Substitutions in a nanobody against UPF0235 protein EHM23_08260

Target, UPF0235 protein EHM23_08260 from an Acidobacteriota bacterium: MIDEIKITTQGEYSCLQVHLQPRASRNEISGVVEQGLKIRLTAPPVDDRANRQLVDFLAETLDLPRRDVVLLHGQKSRSKTVGFKSIDRDELARRLHNILYN

Starting nanobody, numbered sequentially along its chain: EVQLVESGGGLVQPGGSLRLSCTTSTSVFREIEVGWYRQAPGKQRELVASIDGEVKIEYADSMKGRFTISRDNARNTVFLEMNNLTTEDTAVYYCNALIQTGPDFFAFYWGQGTQVTVSS

A model of the two together, with the target as the first chain:
Amino acid sequence: MIDEIKITTQGEYSCLQVHLQPRASRNEISGVVEQGLKIRLTAPPVDDRANRQLVDFLAETLDLPRRDVVLLHGQKSRSKTVGFKSIDRDELARRLHNILYN
Amino acid sequence: EVQLVESGGGLVQPGGSLRLSCTTSTSVFREIEVGWYRQAPGKQRELVASIDGEVKIEYADSMKGRFTISRDNARNTVFLEMNNLTTEDTAVYYCNALIQTGPDFFAFYWGQGTQVTVSS
């Protein structure tokens, strides 16, 4: 049994959806939901703090420079679009695979 | 629905060899990567070897020189040749695939596993 994730290309970005669960006990990618990543964050549901924590967490977890991870849409929403620069969709999917299953 | 079917496991003596097969049950838009993982009782699952659709190959350090991964695209099958086996290689071996299922869709699939037992 496996989940399916949507990864698009928009200009220089590989893009995917994120569905946040704030006020968690730790930061983690907890699975796939609605063809996006389910991500738990410790931050309270405050606009800029959760957004900064999300971007920092994804950059660290995917081993990318912070400037290469950009919140494109959903600054005020638990459903967000995140763009990843300098990484193609195949490699992004490979890194997510490693994170989810290793 | 894509299914991965592993085969080729069994009982083998130390020093022996086995060839594992992982066959994808249906045609897919594109296979990105297929890998073999193993899990011994009480241990975490670990990567053994992987091969991508452009034939780039990775091995875990502990398997170098003894195991070989290869692909037969005509049969949608990835092989793991295991040589000079020891009791430490006893585990359930799982196939895993990262598959592009459509123009913008990527999926992660596990097989059900095949038992490899190395014993005198």

All structures and binding outcomes here are computed predictions, and none has been measured.

Is Gln100Ala + Phe106Asn likely to make the starting nanobody stickier toward the target?

Result: No, likely far less sticky. The mutant cannot be placed reliably on the target. In CDR3, Gln100 only grazes target Arg89, whereas Phe106 rests against target Ile7, Arg89 and Ala93. Replacing that ring with a small polar amide is the likelier cause.

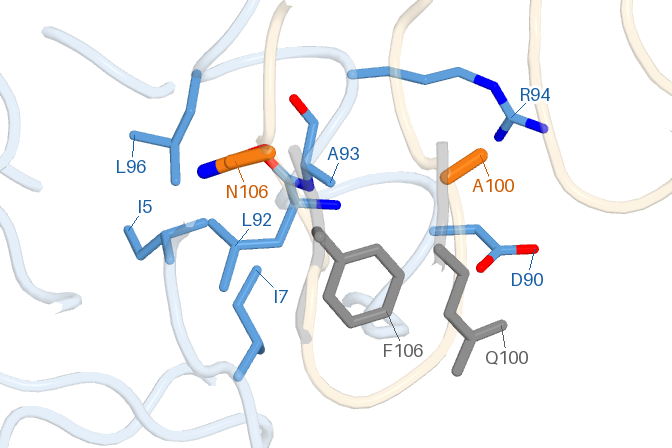
Phe106Asn + Gln100Ala laid onto the starting pose near target Ile5, Ile7 and Ala93, with old side chains gray, new ones orange and target residues blue. In every panel, a dashed line is a polar contact in that particular model; the text follows the consensus of the predictions, so the two can differ.

Would dropping Glu58Arg + Phe108Trp from the panel mean missing a better binder?

Result: Yes, it is predicted to bind better and becomes the running best. In CDR3, Trp108 keeps phenylalanine's contacts with target Ile5, His97, Leu100 and Tyr101, and also reaches Ala93 and Leu96. Fuller coverage of this mostly nonpolar patch may outweigh CDR2's Arg58 bringing a like charge near target Arg94.

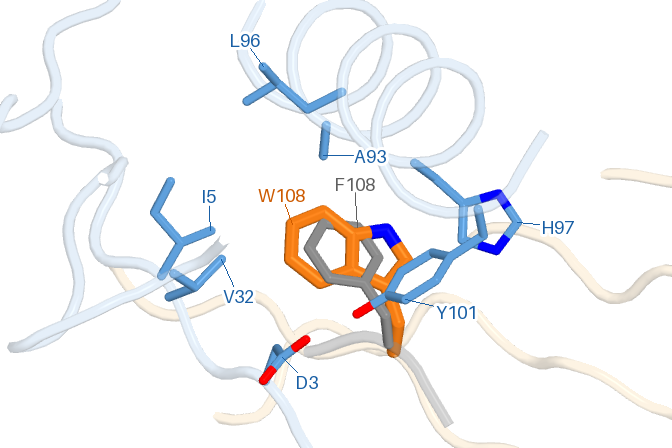
Phe108Trp among target Ile5, Ala93, Leu96, His97 and Tyr101.

Does Leu98Tyr + Asp104Ala, both in CDR3, undermine what the running best does well?

Result: Yes, predicted binding falls sharply. Ala104 keeps the backbone hydrogen bond to target Ile7 but loses aspartate's salt bridge to Arg89 and contacts with Lys6 and Thr8. Tyr98 gains a hydrogen bond to target Asp90, yet binder Arg30 loses its salt bridge there. The lost charge pairs plausibly dominate.

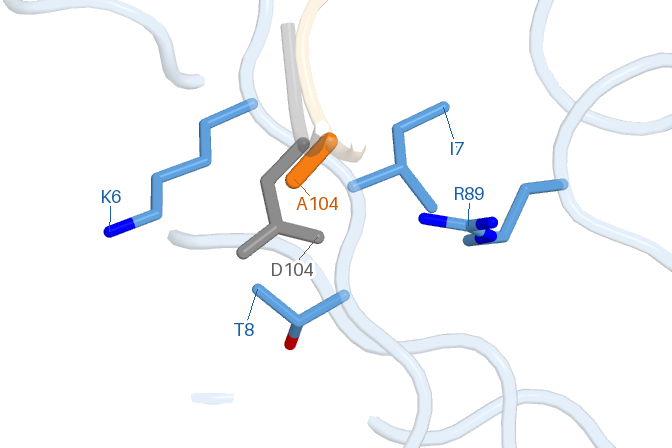
Asp104Ala beside target Lys6, Ile7, Thr8 and Arg89.

If Arg58Asp + Phe106Val were made, would binding suffer?

Result: Yes, it is expected to suffer. Asp58 removes the like charge near target Arg94 but makes no lasting contact. Val106 touches the same target residues as phenylalanine, so contacts alone do not explain the decline; a smaller side chain may fill the space less well.

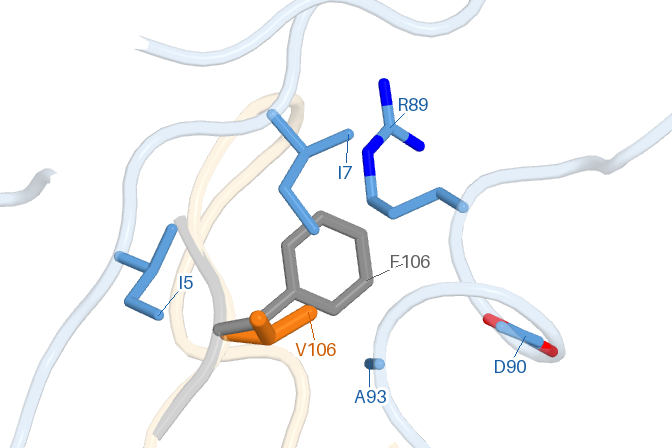
Phe106Val near target Ile7, Arg89 and Ala93.

Is Ile32Gln + Asn96Gln + Phe105Lys + Ala107Lys a gain, a loss or neutral for binding?

Result: A large predicted loss. Lys105 forms a salt bridge with target Glu4 but gives up the ring's contacts with Lys6 and Gln35, while Lys107 lies against target Asp3 and Glu4. CDR1's Gln32 leaves target Asp90, and CDR3's Gln96 loses asparagine's hydrogen bond to target His97. Matching the acidic strand's charge apparently cannot repay these losses.

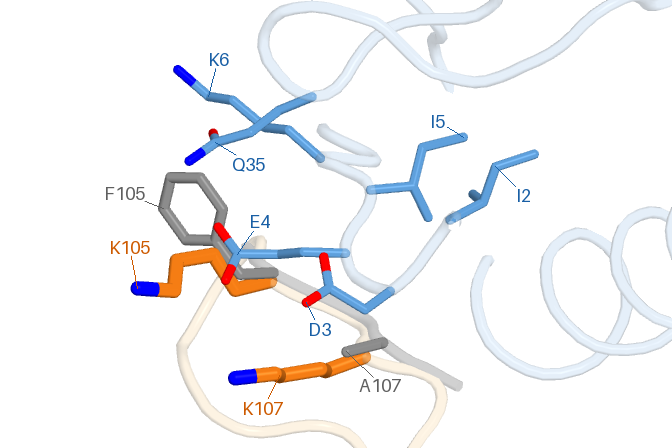
Phe105Lys + Ala107Lys along target Asp3, Glu4 and Lys6.

Is Glu33Ile + Lys56Thr + Phe106Tyr + Trp108Ile likely to make the binder stickier?

Result: Yes, likely stickier, and all four substitutions enter the running best. Tyr106 keeps the ring's contacts and adds hydrogen bonds to the side chain and backbone of target Asp90. Ile108 covers less of the nonpolar patch but gains a backbone hydrogen bond with target Asp3. CDR1's Ile33 touches target His97 as well as Arg94, while CDR2's Thr56 stays out of contact. The new hydrogen bonds may help, though no substitution is tested alone.

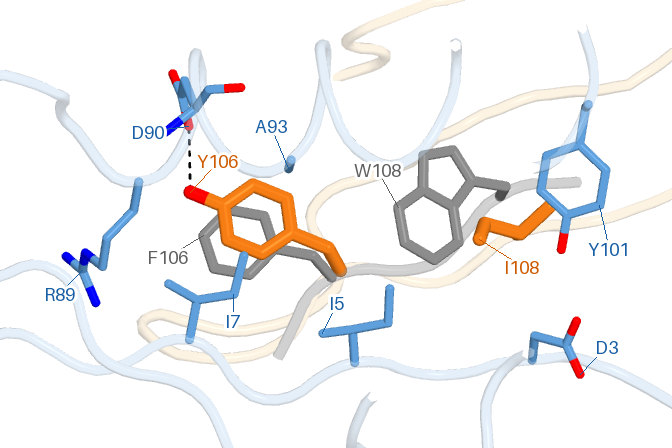
Phe106Tyr + Trp108Ile with target Asp3, Ile5, Asp90 and Tyr101.

Would leaving out Ile33Pro + Tyr109Ile mean missing a better binder?

Result: No, modelled binding declines steeply. Ile109, in CDR3, still touches target Ile2. Pro33 loses target His97, and nearby binder residues Arg30 and Ile32 lose target Asp90 and Arg94, respectively. Proline's constrained backbone may reshape CDR1.

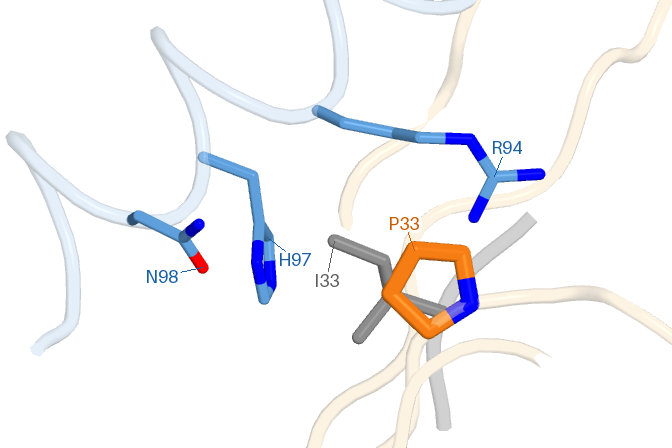
Ile33Pro near target Arg94, His97 and Asn98.

Does Leu98Thr + Tyr106Glu undermine the running best?

Result: Yes, severely in the prediction, which finds no dependable binding arrangement. Glutamate would put a negative charge where tyrosine hydrogen-bonds to acidic target Asp90. Threonine also offers less nonpolar surface than leucine to target Ala93 and His97.

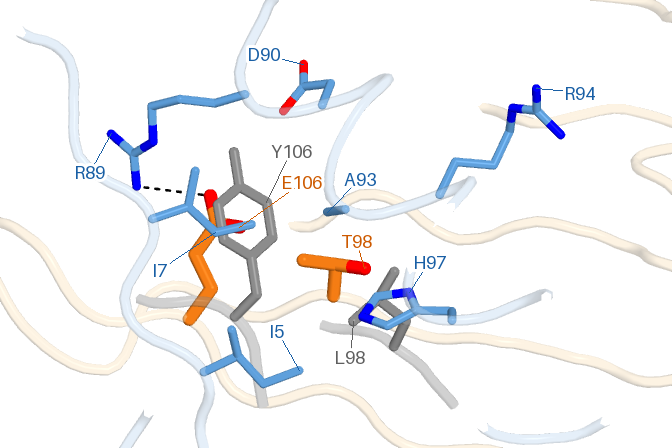
Tyr106Glu + Leu98Thr with target Arg89, Asp90, Ala93 and His97.

Would binding suffer with Leu98Asn + Ile108Trp?

Result: No, it is predicted to hold roughly steady, and the running best stays. Trp108 regains target Ile5, Leu96 and Leu100 and hydrogen-bonds to His97. Asn98 only brushes target Ala93 and His97, and binder Asn96 loses its hydrogen bond to His97. The gains and losses may cancel.

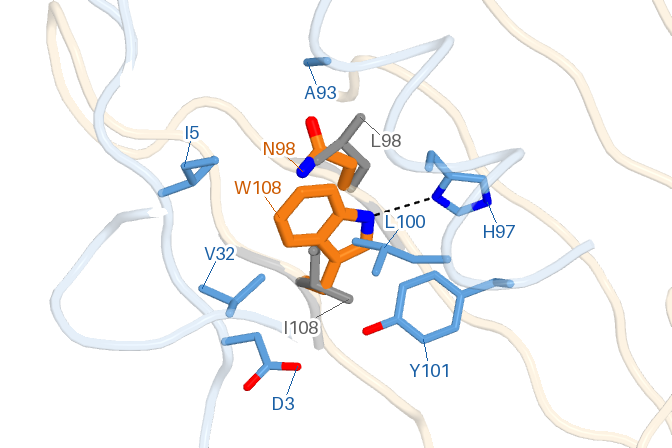
Ile108Trp + Leu98Asn near target Ile5, Ala93, His97 and Leu100.

How should Ile32Val + Asp104Val + Phe105Trp + Tyr109Phe be labelled: gain, loss or neutral?

Result: A predicted loss. Val32 keeps target Arg94, and Trp105 adds target Ile5 and Gln35, but Phe109 slips off target Ile2. Val104 preserves aspartate's other contacts yet cannot form the salt bridge to target Arg89, again suggesting that this charge pair matters.

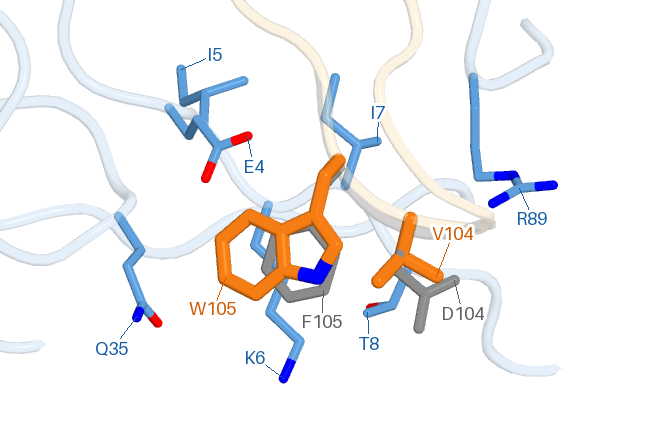
Asp104Val + Phe105Trp beside target Glu4, Lys6, Thr8 and Arg89.

Is Gly53Asp + Glu54Leu, in CDR2, likely to make the binder stickier?

Result: Yes, likely stickier, and both substitutions join the running best. Neither original residue holds a steady contact. Now Asp53 forms a salt bridge with target Arg94 and Leu54 rests against it. Arginine offers both a charged tip and a nonpolar stem, and engaging it apparently outweighs Asp53's closeness to target Asp90.

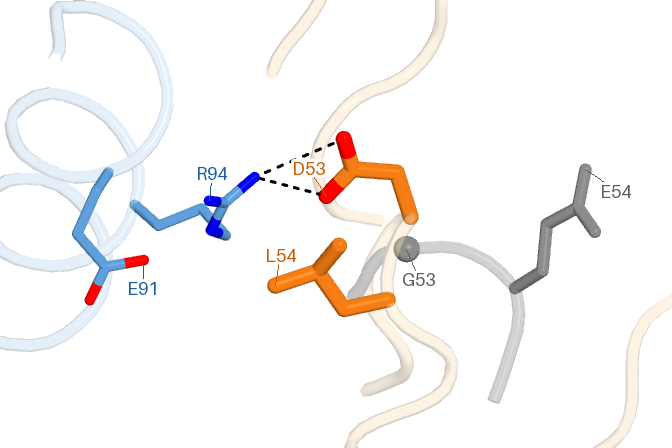
Gly53Asp + Glu54Leu near target Glu91 and Arg94.

Would dropping Tyr106Ile + Tyr109Asn mean overlooking a better binder?

Result: No, predicted binding is far weaker. Asn109 still meets target Ile2. Ile106 retains the backbone bond to target Ile5 and contact with Ala93, but loses Ile7, Arg89 and Asp90. Nonpolar character without the ring's reach seems insufficient.

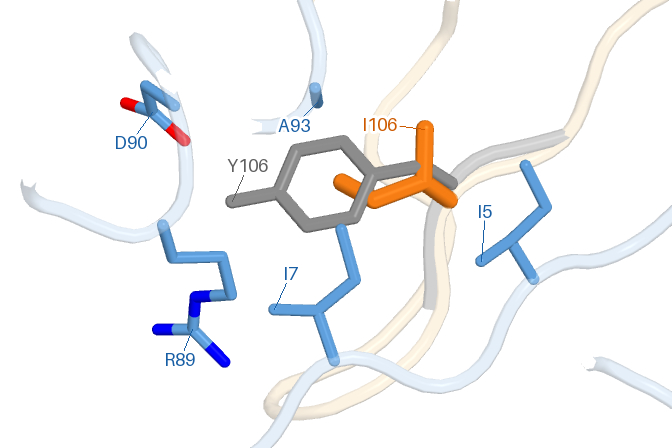
Tyr106Ile with target Ile5, Ile7, Arg89, Asp90 and Ala93.

Does Asn96Lys + Gln100Tyr + Thr101Asp + Tyr106Lys undermine the running best?

Result: Yes, modelled binding drops greatly, with no trustworthy placement on the target. The substitutions remove Tyr106's ring and Asn96's hydrogen-bonding amide, and could set Lys106 near target Arg89 and Asp101 near target Glu4, both like-charge pairings. Their shares cannot be separated.

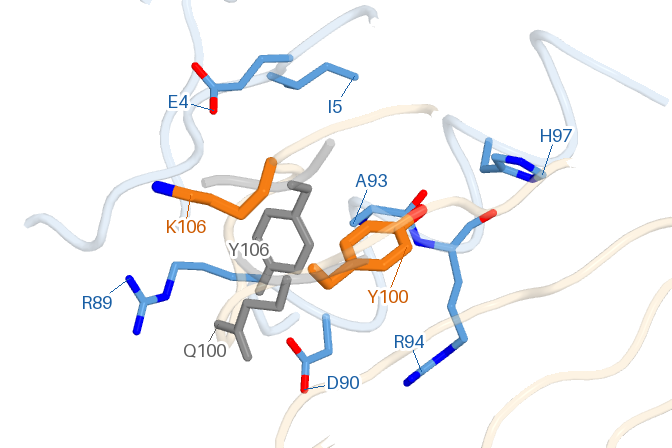
Tyr106Lys + Gln100Tyr laid onto the running best's pose near target Arg89, Asp90 and Ala93.

If Ile33Tyr + Ile108Tyr were made, would binding suffer?

Result: Yes, it is expected to suffer badly. Tyr108 adds contacts with target Ile5 and Leu100 and a hydrogen bond to Ala93's backbone. However, Tyr33 loses contact with target Arg94, as do binder Asp52 and Leu54. Since position 108 accommodates tryptophan, bulk at 33 is the stronger suspect.

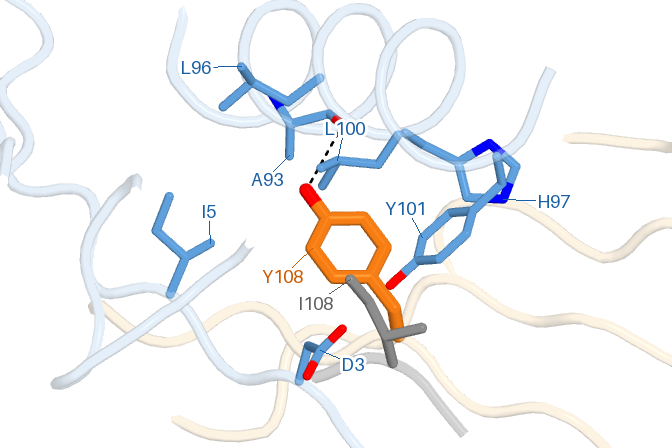
Ile108Tyr among target Ile5, Ala93, His97 and Leu100.

Does Asn96Asp + Tyr109Arg count as a gain, a loss or neutral?

Result: A large predicted loss. Asp96 still hydrogen-bonds to target His97, and Arg109 still touches target Ile2. The cost may be indirect, since binder Tyr106 and Ile108 lose their hydrogen bonds to the backbones of target Asp90 and Asp3, respectively.

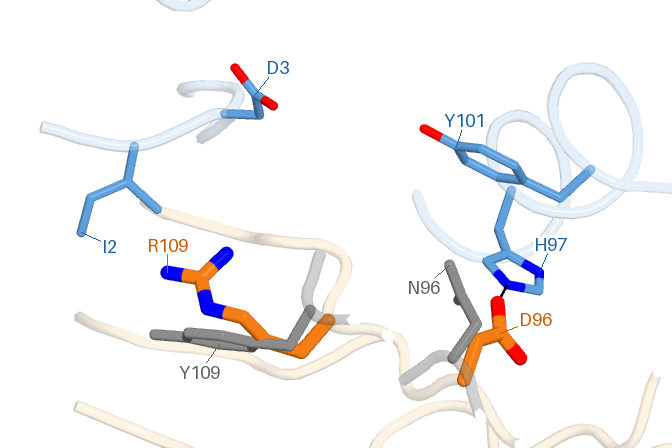
Tyr109Arg + Asn96Asp near target Ile2, Asp3 and His97.

Is Leu54Gln + Tyr109Leu likely to make the binder stickier?

Result: No, likely about unchanged, so the running best stands. Gln54 still lies against target Arg94, and Leu109 against target Ile2. These contacts appear to need neither leucine at 54 nor a ring at 109.

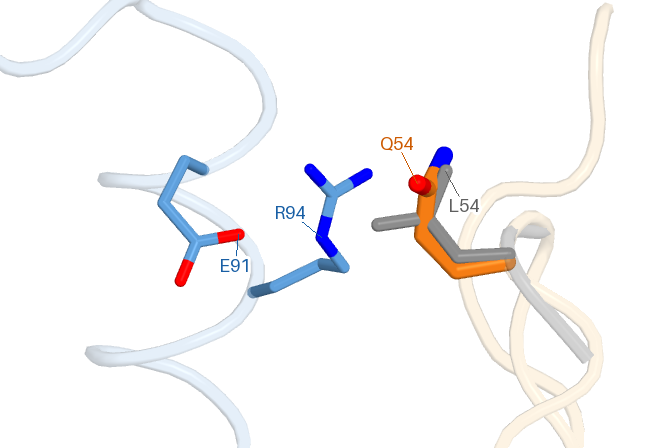
Leu54Gln near target Glu91 and Arg94.

Would omitting Asn96Asp + Leu98His mean missing a better binder?

Result: No, computed binding declines sharply. Asp96 keeps the bond to target His97, and His98 adds one to target Ala93's backbone, but binder Ile33 loses target Arg94 and framework Tyr37 loses its bond to target Asn102. Both Asn96Asp mutants fare poorly, hinting that a charge here is unwelcome.

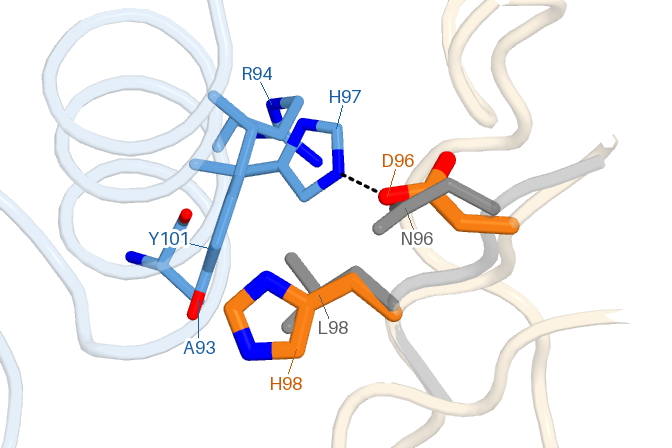
Leu98His + Asn96Asp with target Ala93, Arg94 and His97.

Does Asp53Met + Arg58Tyr + Tyr106Glu + Ala107His undermine the running best?

Result: Yes, predicted binding is far poorer, and the complex has no convincing arrangement. Met53 cannot form the salt bridge to target Arg94, and Glu106 again replaces the ring with an acid near target Asp90. Changing Arg58, which touches target Asn98, or the lightly engaged Ala107 may also contribute.

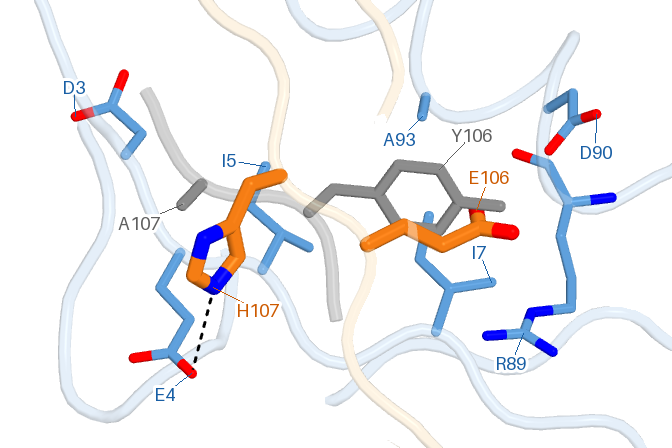
Tyr106Glu + Ala107His with target Glu4, Ile5, Arg89 and Asp90.

Would binding suffer with Asp53Gly + Ile108Leu?

Result: Yes, it is predicted to suffer greatly. Leu108 keeps isoleucine's contacts and adds target Ile5. Gly53 gives up the salt bridge to target Arg94, and binder Leu54 loses that residue too. Binder Asp52 takes over the bridge, apparently without compensating, which suggests that Asp53 is valuable.

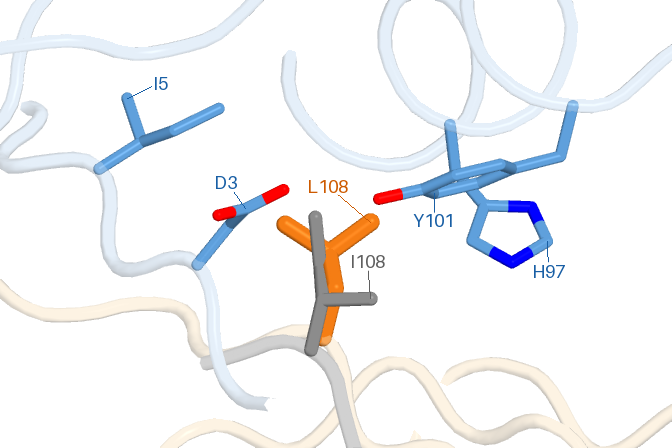
Ile108Leu near target Asp3, Ile5, His97 and Tyr101.

The best design overall carries Glu33Ile + Gly53Asp + Glu54Leu + Lys56Thr + Glu58Arg + Phe106Tyr + Phe108Ile. It is confidently modelled on the target and predicted to bind far better than the starting nanobody.

Final sequence: EVQLVESGGGLVQPGGSLRLSCTTSTSVFREIIVGWYRQAPGKQRELVASIDDLVTIRYADSMKGRFTISRDNARNTVFLEMNNLTTEDTAVYYCNALIQTGPDFYAIYWGQGTQVTVSS

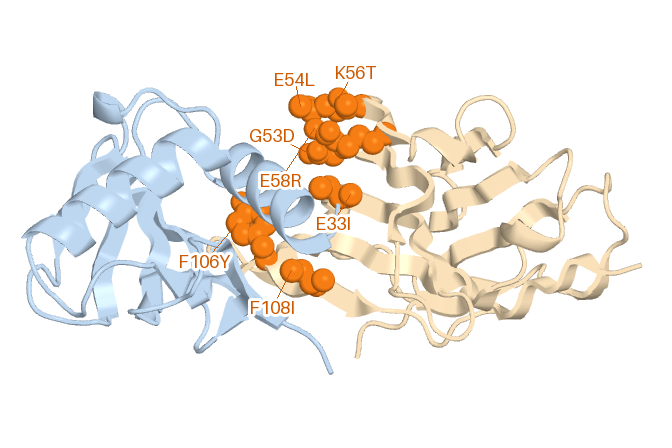
The whole final complex, with the target pale blue, the binder pale orange and side chains that differ from the start as orange spheres.

The predictions favor a CDR3 whose backbone pairs with the target's strand through binder positions 104, 106 and 108, meeting target Ile7, Ile5 and Asp3. They favor aspartate at 104 for target Arg89 and an aromatic ring at 106, with tyrosine also reaching target Asp90. Position 108 accepts isoleucine or tryptophan against target His97 and Tyr101, while phenylalanine at 105 covers target Glu4 and Lys6.

Along the target's helix, the favored binder pairs Arg30 with Asp90, surrounds target Arg94 with Asp53, Ile32, Ile33 and leucine or glutamine at 54, and meets target His97 with neutral Asn96 and nonpolar Leu98. The predictions argue against nonaromatic residues at binder 106, removing the acid at 53 or 104, proline or tyrosine at 33, and a charge at 96. Because every mutant combines substitutions, these preferences remain inferences.